Fitting a nanobody to the helical face of Alba

A protein surface that mixes greasy side chains with polar and charged ones poses an awkward problem. A binder has to cover the hydrocarbon while replacing the hydrogen bonds that any buried polar group once made with water. The largely helical site studied here, on the DNA/RNA-binding protein Alba from a Candidatus Bathyarchaeota archaeon, was such a surface. All structures and binding outcomes below were estimated by computation, and none was measured.

The target sequence was: MSSNLSENDTVLVGKKPLMNYVIACLTLFDSNISPIKVKARGLAISRAVDAVELLRRAFIKDLKIKIISTDTLMFTKRSGIDRSISTIEIVISKPDTR

The starting nanobody was: QVQLVESGGGLVQAGGSLRLSCAASGFTVKRRVMHWYRQAPGKEREWVAAIYGRRGSTHYADSVKGRFTISRDNAKNTVYLQMNSLKPEDTAVYYCNVVIVLNGIIFDDYWGQGTQVTVSS

Predicted structure:
Amino acid sequence: MSSNLSENDTVLVGKKPLMNYVIACLTLFDSNISPIKVKARGLAISRAVDAVELLRRAFIKDLKIKIISTDTLMFTKRSGIDRSISTIEIVISKPDTR
Amino acid sequence: QVQLVESGGGLVQAGGSLRLSCAASGFTVKRRVMHWYRQAPGKEREWVAAIYGRRGSTHYADSVKGRFTISRDNAKNTVYLQMNSLKPEDTAVYYCNVVIVLNGIIFDDYWGQGTQVTVSS
């Protein structure tokens, strides 16, 4: 048995169109999953911020951004070369009222 | 395997209407996030509309609100884009898109081949 690669409260932002990530967040909220995590690494970090801000600006005006945290993911490639990549996690929730 | 086939494009005068269809196979549209995108010559692909969730929640780009309606027919496994009050700036190839999460491995999306909409002034 393998663990889930993605949690049911998480949107992993990559290179797909921005609106796909925005609507993914709305889908989770529509299923009464809140708070949710928007995660990205490397060059996708900018897109993750863009997705959260567009979600707030255009869809959920009172969206709560609860936590923004950054970290470093360290790994060694098959070649033996150590690599690192910056990560972000943005925790967001629907407004408490309404 | 997942397939999306768009149809219903064509040439229409400004102010006219068209209905695009996106026939899906390999998955059930009811439980998926379905998008319409469009791409005009020399421009980047632009999001148009989405339908998702059990209730069929919908959202639209500001440029098409009030003129375009996304809908789905679960019995025909088909998503539609009703386009009214068409303008020359709506001229584009329209693409249907589905987002599918493969169990624990890949967050993937699939695209149709597109259907051309041309709005003459």

Numbering runs sequentially along each chain and follows no antibody convention. In the starting model, the binder's H35, Y37 and N97 made hydrogen bonds to the target's N20, while its V33, H35, A50, Y52 and H59 gathered around the target's I23. Two framework residues added aromatic contacts, W47 against the target's M19 and F59, and W111 against its P17. In each round a script made one or two swaps in the running best, initially this design.

The first round combined Y52→H and F107→R. In CDR2, the binder's Y52 had lain across the target's I23, L26, T27 and D30, and in CDR3 the backbone of F107 had hydrogen-bonded to the target's K16. The bottom line on this pair was poorer predicted binding. The variant could not be placed reliably on the target. Histidine may have covered the helix less well, or arginine may have been repelled by the lysine, but the two effects could not be separated.

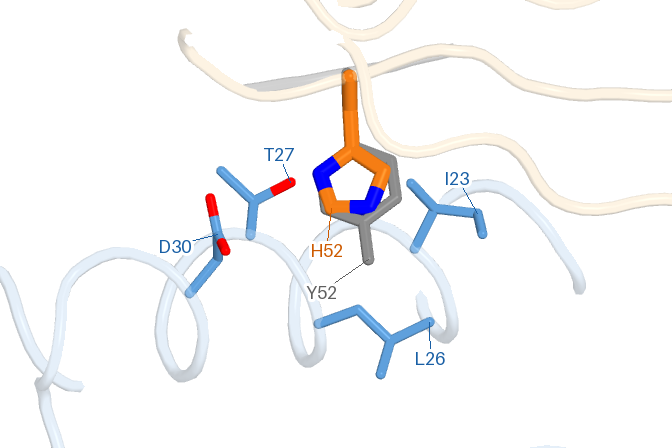
Y52→H is overlaid on the earlier pose beside the target's I23, L26, T27 and D30, with the old side chain gray, the new one orange and target residues blue. The close-ups each come from a single predicted structure, whose polar contacts are dashed; the description keeps to bonds found in a majority of the models.

The next swap was D108→E, at a CDR3 position that had only grazed the target's K16. With it, the model suggested, the binder might well bind far less avidly. No convincing pose emerged. Glutamate keeps the charge and adds just one methylene, so the contacts offered little explanation, although the shorter aspartate may have helped shape the loop.

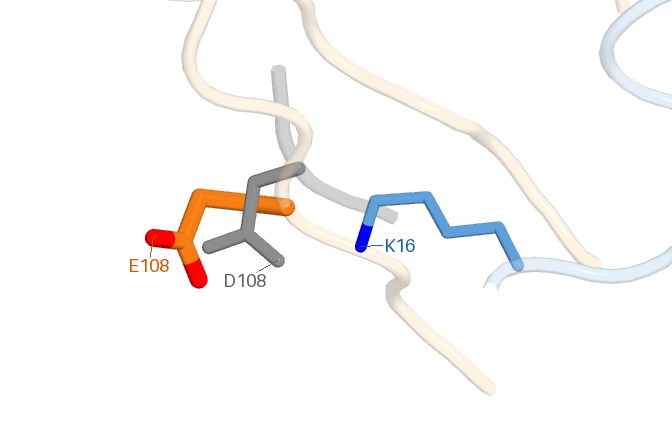
D108→E is overlaid on the earlier pose near the target's K16.

Round three introduced Y52→E alone, replacing the ring that lay over the target's I23, L26, T27 and D30. What came of it was a steep decline in predicted binding, with no dependable pose. A carboxylate is a poor cover for isoleucine and leucine, and it may also have been repelled by D30.

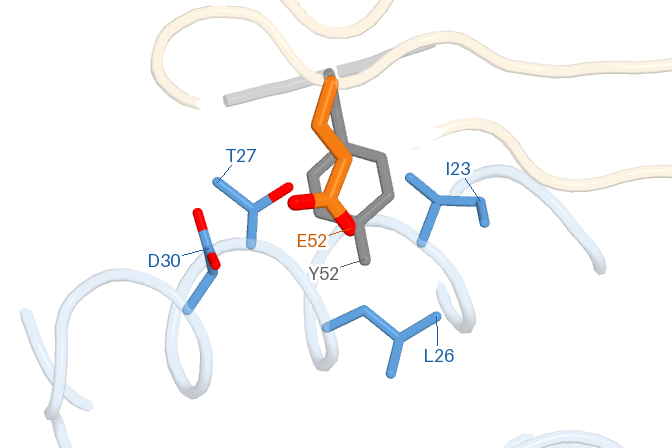
Y52→E is overlaid on the earlier pose with the target's I23, L26, T27 and D30.

Round four tried Y52→F, which kept a ring for the same helical patch and removed only the hydroxyl. The verdict was far poorer computed binding, and again the complex was uncertain. Aromatic character alone was therefore insufficient. Taken together, the variants at position 52 suggested that a broad ring with a polar tip suited a patch running from hydrocarbon to threonine and aspartate, although no hydrogen bond had been identified for the tyrosine.

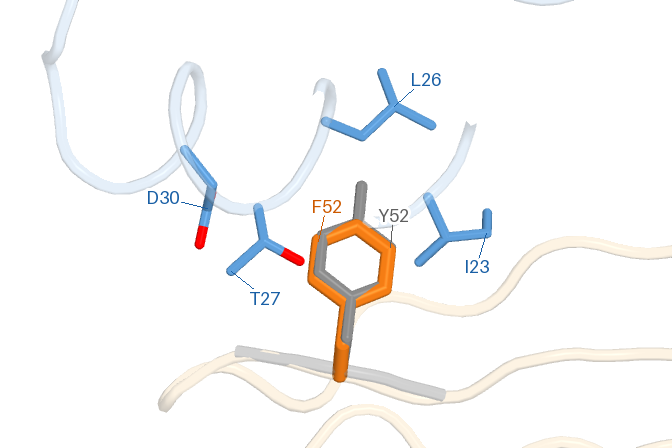
Y52→F is overlaid on the earlier pose with the target's I23, L26, T27 and D30.

Round five made D109→K in CDR3, where the aspartate had rested against the target's K16 and formed a salt bridge with it. This binder was expected to hold the target far less avidly, and it found no credible placement. The likely reason was electrostatic, since an attractive pair had become two positive charges, with the target's K15 also nearby.

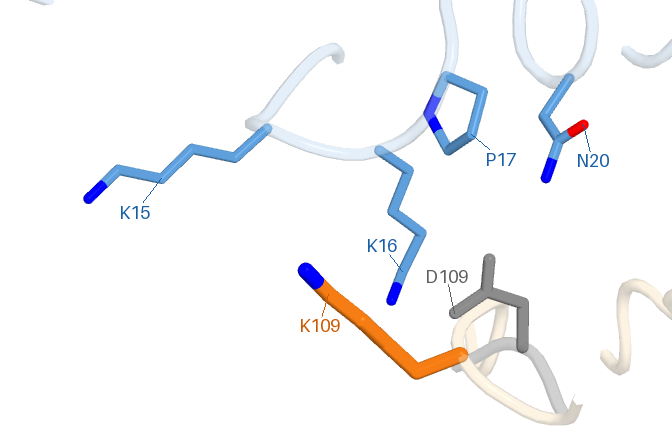
D109→K is overlaid on the earlier pose near the target's K15, K16, P17 and N20.

Round six introduced H35→F in CDR1. The histidine had touched the target's N20 and I23 and made a hydrogen bond to N20. The result was a large decline in modelled binding, without a trustworthy pose. Phenylalanine is bulkier and has no ring nitrogen, so it probably crowded the asparagine while depriving it of a partner.

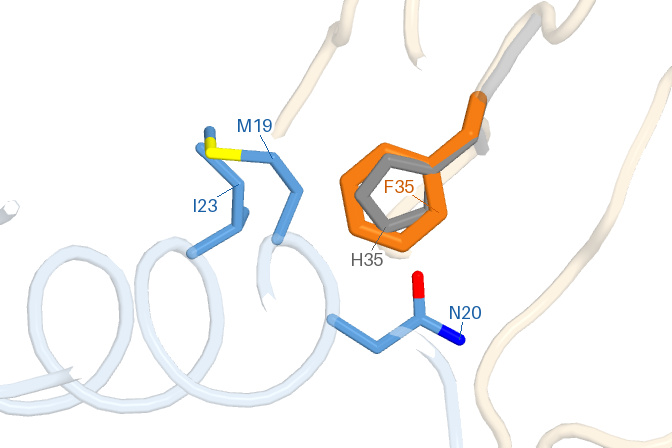
H35→F is overlaid on the earlier pose with the target's M19, N20 and I23.

Round seven paired V101→I with N103→G, at two CDR3 positions that had made no consistent contact with the target. The bottom line was improved predicted binding, and the variant became the running best. I101 now rested on the target's A24, and G103 brushed its E7, N8, D9, T10 and L28. Farther along the loop, the binder's I105 gained contact with the target's L12, and I106 with N20. The longer isoleucine may have reached the helix while glycine let the loop turn closer to the surface, but neither swap was tested alone.

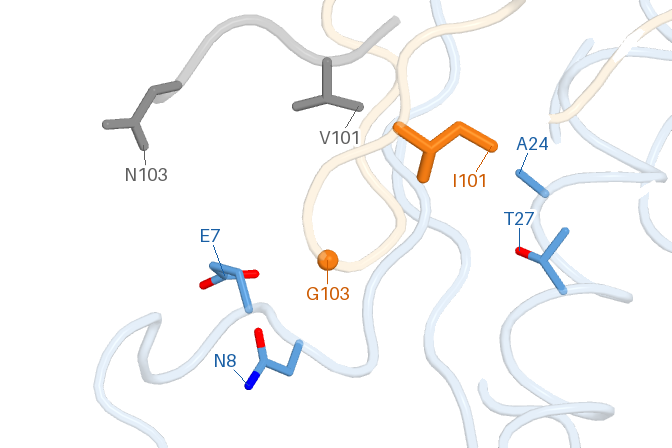
V101→I and N103→G are shown near the target's E7, N8, A24 and T27, with the old binder overlaid on the new pose.

Round eight made F107→G in this new background, where the phenylalanine no longer kept any regular contact with the target. With glycine, the binder was predicted to bind less avidly. G107 did make a backbone hydrogen bond to the target's K16, but that evidently did not compensate. The ring may have braced CDR3, or glycine may have left the loop too flexible.

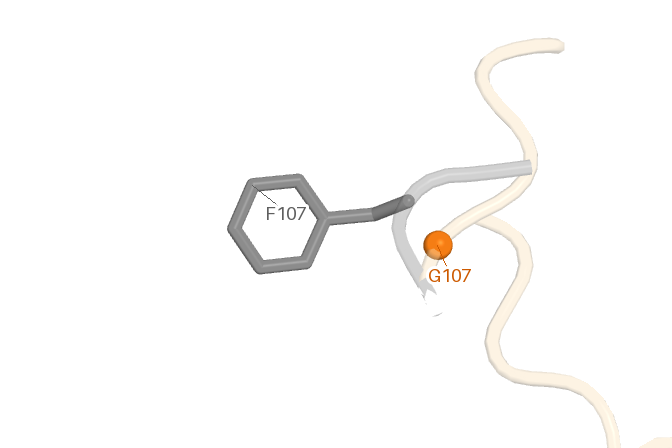
F107→G is shown with no target residue close enough to be drawn.

Round nine combined F107→G with R54→S in CDR2, neither original residue being in lasting contact with Alba. Together they brought a decline in computed binding. S54 remained out of contact, G107 again hydrogen-bonded to the target's K16, and the binder's I106 picked up the target's A24. The outcome resembled that of F107→G alone, so the serine offered no evident rescue.

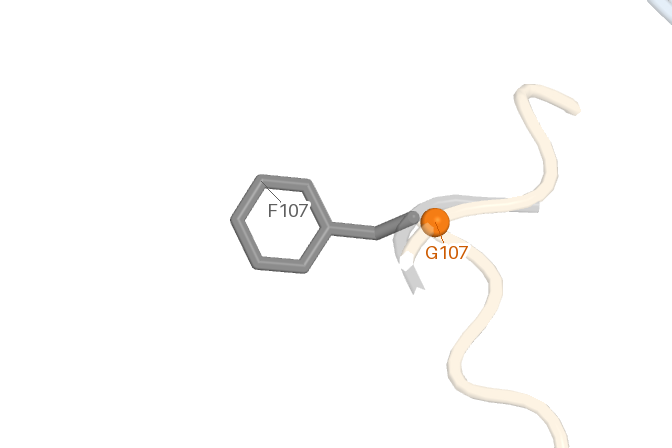
F107→G from the paired swap is shown with no target residue within drawing range.

Round ten tested I106→V, shortening a CDR3 side chain that had nestled against the target's K16, N20 and Y21. In sum, predicted binding was poorer. V106 held no persistent contact, and the binder's Y52 lost the target's T27, although H35 gained contact with M19 and D109 a hydrogen bond to N20. Isoleucine's extra carbon probably supplied the reach needed to lie against the lysine's hydrocarbon stem and the tyrosine ring.

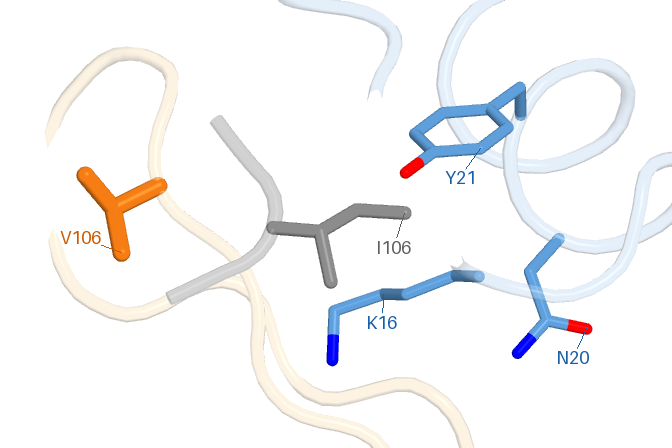
I106→V is shown with the target's K16, N20 and Y21.

Round eleven joined H59→W to G104→S. The binder's H59, in CDR2, had leaned on the target's L26 and F59, while G104, in CDR3, had skimmed T10, V11, L12, A24 and L28. With both swaps, the calculation indicated, the binder might well bind far less avidly. Its position on the target was unresolved. Each swap added bulk close to the surface, and either could have caused crowding.

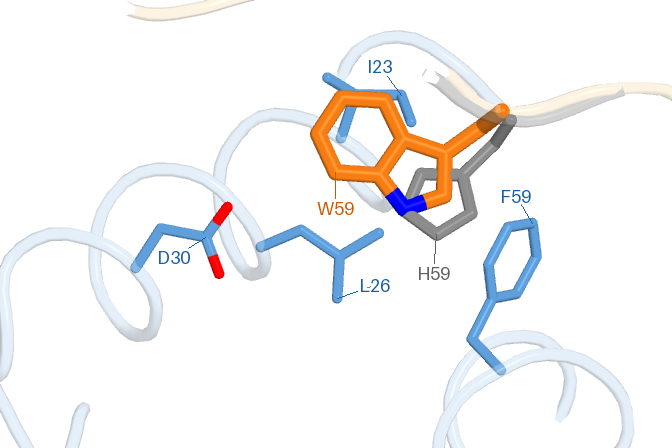
H59→W is overlaid on the earlier pose with the target's I23, L26, D30 and F59.

Round twelve introduced M34→V at a CDR1 position that had not engaged the target. What followed was a large improvement in predicted binding, and this variant took over as the running best. V34 did not engage the target either, so contacts could not account for the gain. This position usually points into the nanobody core, and valine, which favors β-strands, may have steadied the segment presenting V33 and H35 to Alba.

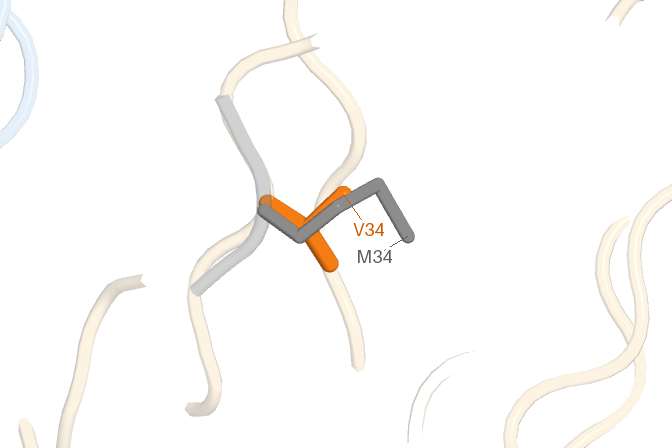
M34→V is shown with no target residue near enough to appear.

Round thirteen made R31→N, also in CDR1 and also at a position without sustained target contact. The bottom line was that modelled binding was essentially unaffected, and the swap was not kept. N31 likewise stayed clear of Alba, suggesting that the arginine's charge contributed little.

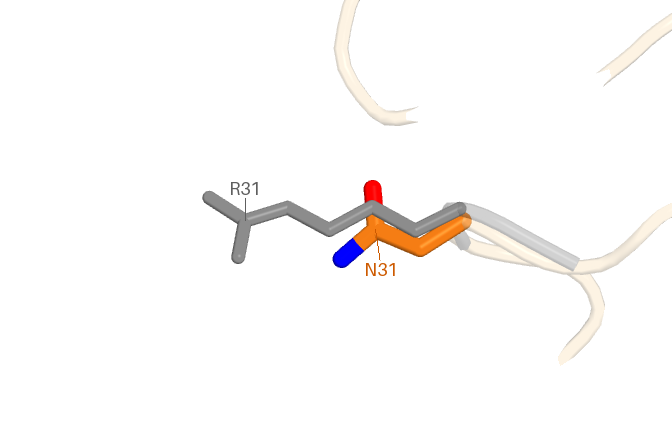
R31→N is shown with no target residue close enough to be drawn.

Round fourteen combined G103→S and D109→A. The glycine had lightly touched the target's N8 and L28, and the aspartate had lain against K16 in a salt bridge. With this pair, the binder was expected to bind far less avidly, and no reliable complex was obtained. Loss of the salt bridge was a plausible cause, consistent with D109→K, but serine could also have disturbed the turn.

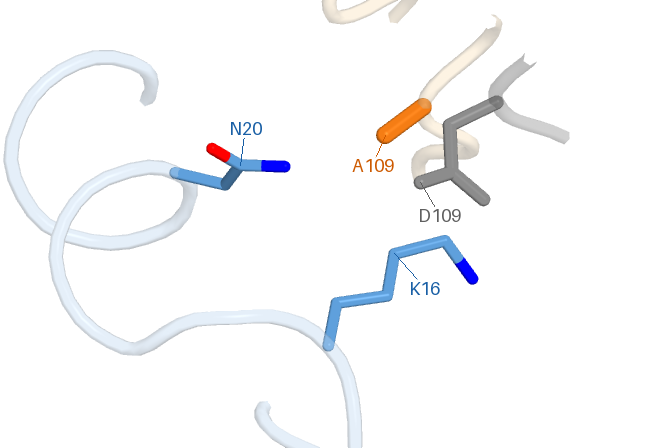
D109→A is shown with the target's K16 and N20.

Round fifteen brought together K30→S and I106→V. In CDR1, K30 had made no regular target contact, whereas I106 had fitted against the target's K16, N20 and Y21. Introducing both gave a steep decline in predicted binding. S30 stayed out of contact, and V106 retained only K16. As in round ten, valine seemed too short for the site, though this pair alone could not fix the blame.

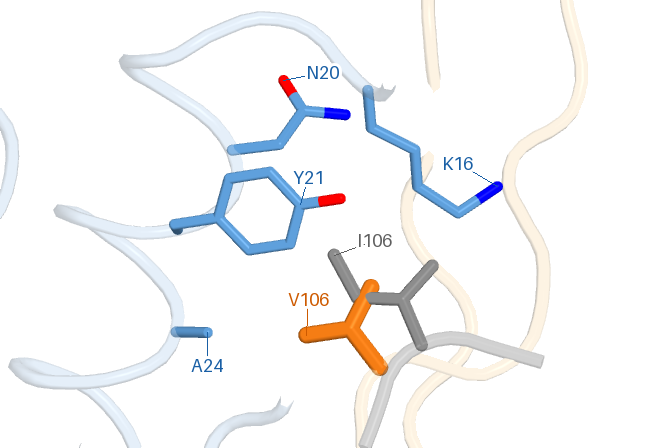
I106→V is shown with the target's K16, N20, Y21 and A24.

Round sixteen revisited F107→G, now with V34 in place and the phenylalanine still lacking a stable target contact. The verdict was far poorer computed binding. G107 made its backbone hydrogen bond to K16 and the binder's I106 gained A24, but I105 lost the target's L12 and I106 lost N20. Both lost contacts had arrived in round seven, which supported the inference that F107 helped hold the loop in shape.

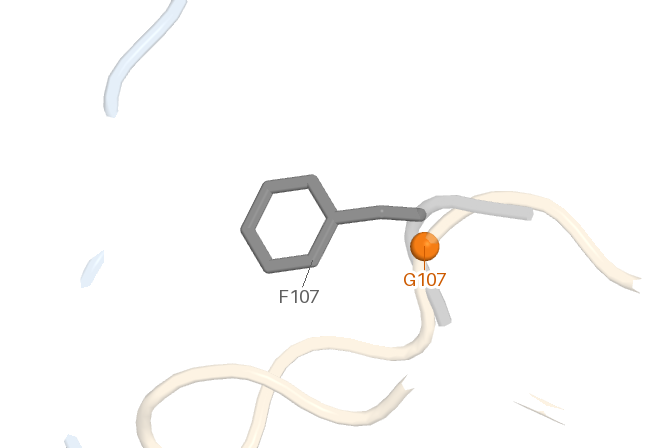
F107→G in the V34 background is shown with no target residue within drawing range.

Round seventeen tested K30→S by itself, replacing a lysine that had stood apart from the interface. With it, the model suggested, the binder might well bind just as before, and the running best was unchanged. S30 formed no lasting contact. This pointed to I106→V as the main source of the loss in round fifteen.

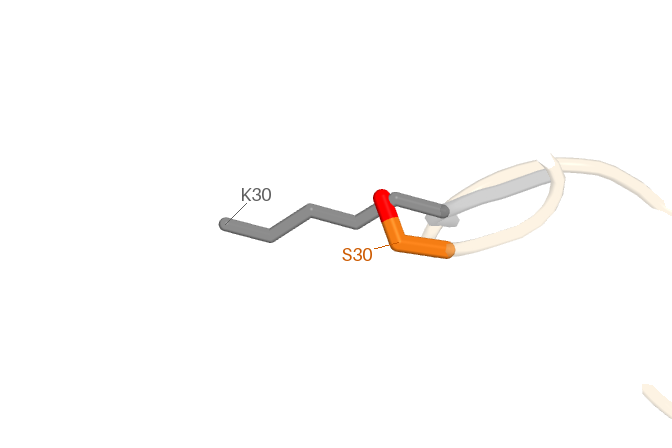
K30→S is shown with no target residue near enough to appear.

The best design overall was thus that of round twelve, carrying M34→V, V101→I and N103→G. It was predicted to bind far better than the starting nanobody, although its modelled interface was only moderately confident.

Its sequence was: QVQLVESGGGLVQAGGSLRLSCAASGFTVKRRVVHWYRQAPGKEREWVAAIYGRRGSTHYADSVKGRFTISRDNAKNTVYLQMNSLKPEDTAVYYCNVVIILGGIIFDDYWGQGTQVTVSS

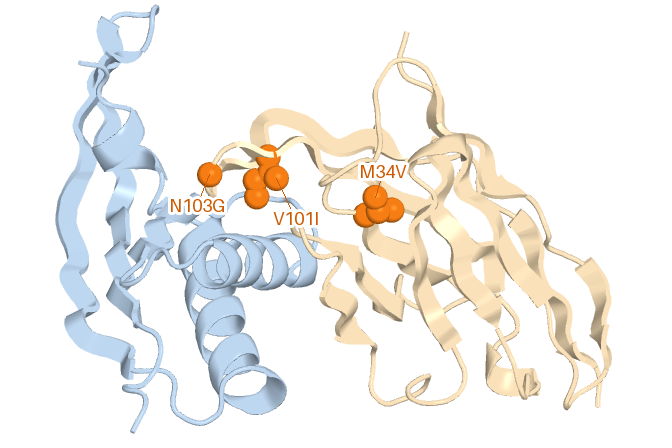
The whole final complex is shown with the target pale blue, the binder pale orange and the side chains that differ from the start as orange spheres.

The predictions favored a binder that met each part of Alba with matching chemistry. The target's N20 was surrounded by hydrogen-bonding side chains at binder positions 35, 37 and 97, and its K16 was paired with an aspartate at 109. The helical patch of I23, L26 and T27 took tyrosine at 52, with the small V33 and A50 beside I23, while Y37, W47, H59 and W111 covered P17, M19 and F59. In CDR3, isoleucines at 101, 105 and 106 reached the target's A24, its L12 and its K16, N20 and Y21 cluster, respectively. Of these contact positions, only 35, 52, 106 and 109 were varied alone.

The predictions also favored residues that seemed to support those contacts, namely valine at 34, phenylalanine at 107, aspartate at 108 and, less certainly, glycine at 103 and 104. Positions 30 and 31 tolerated the small polar replacements tried. The changes to avoid, on this computed evidence, were a positive charge facing the target's K16, a nonpolar ring at 35 beside its N20, loss of the tyrosine at 52, a shorter side chain at 106, and glycine at 107, even when that glycine gained a hydrogen bond.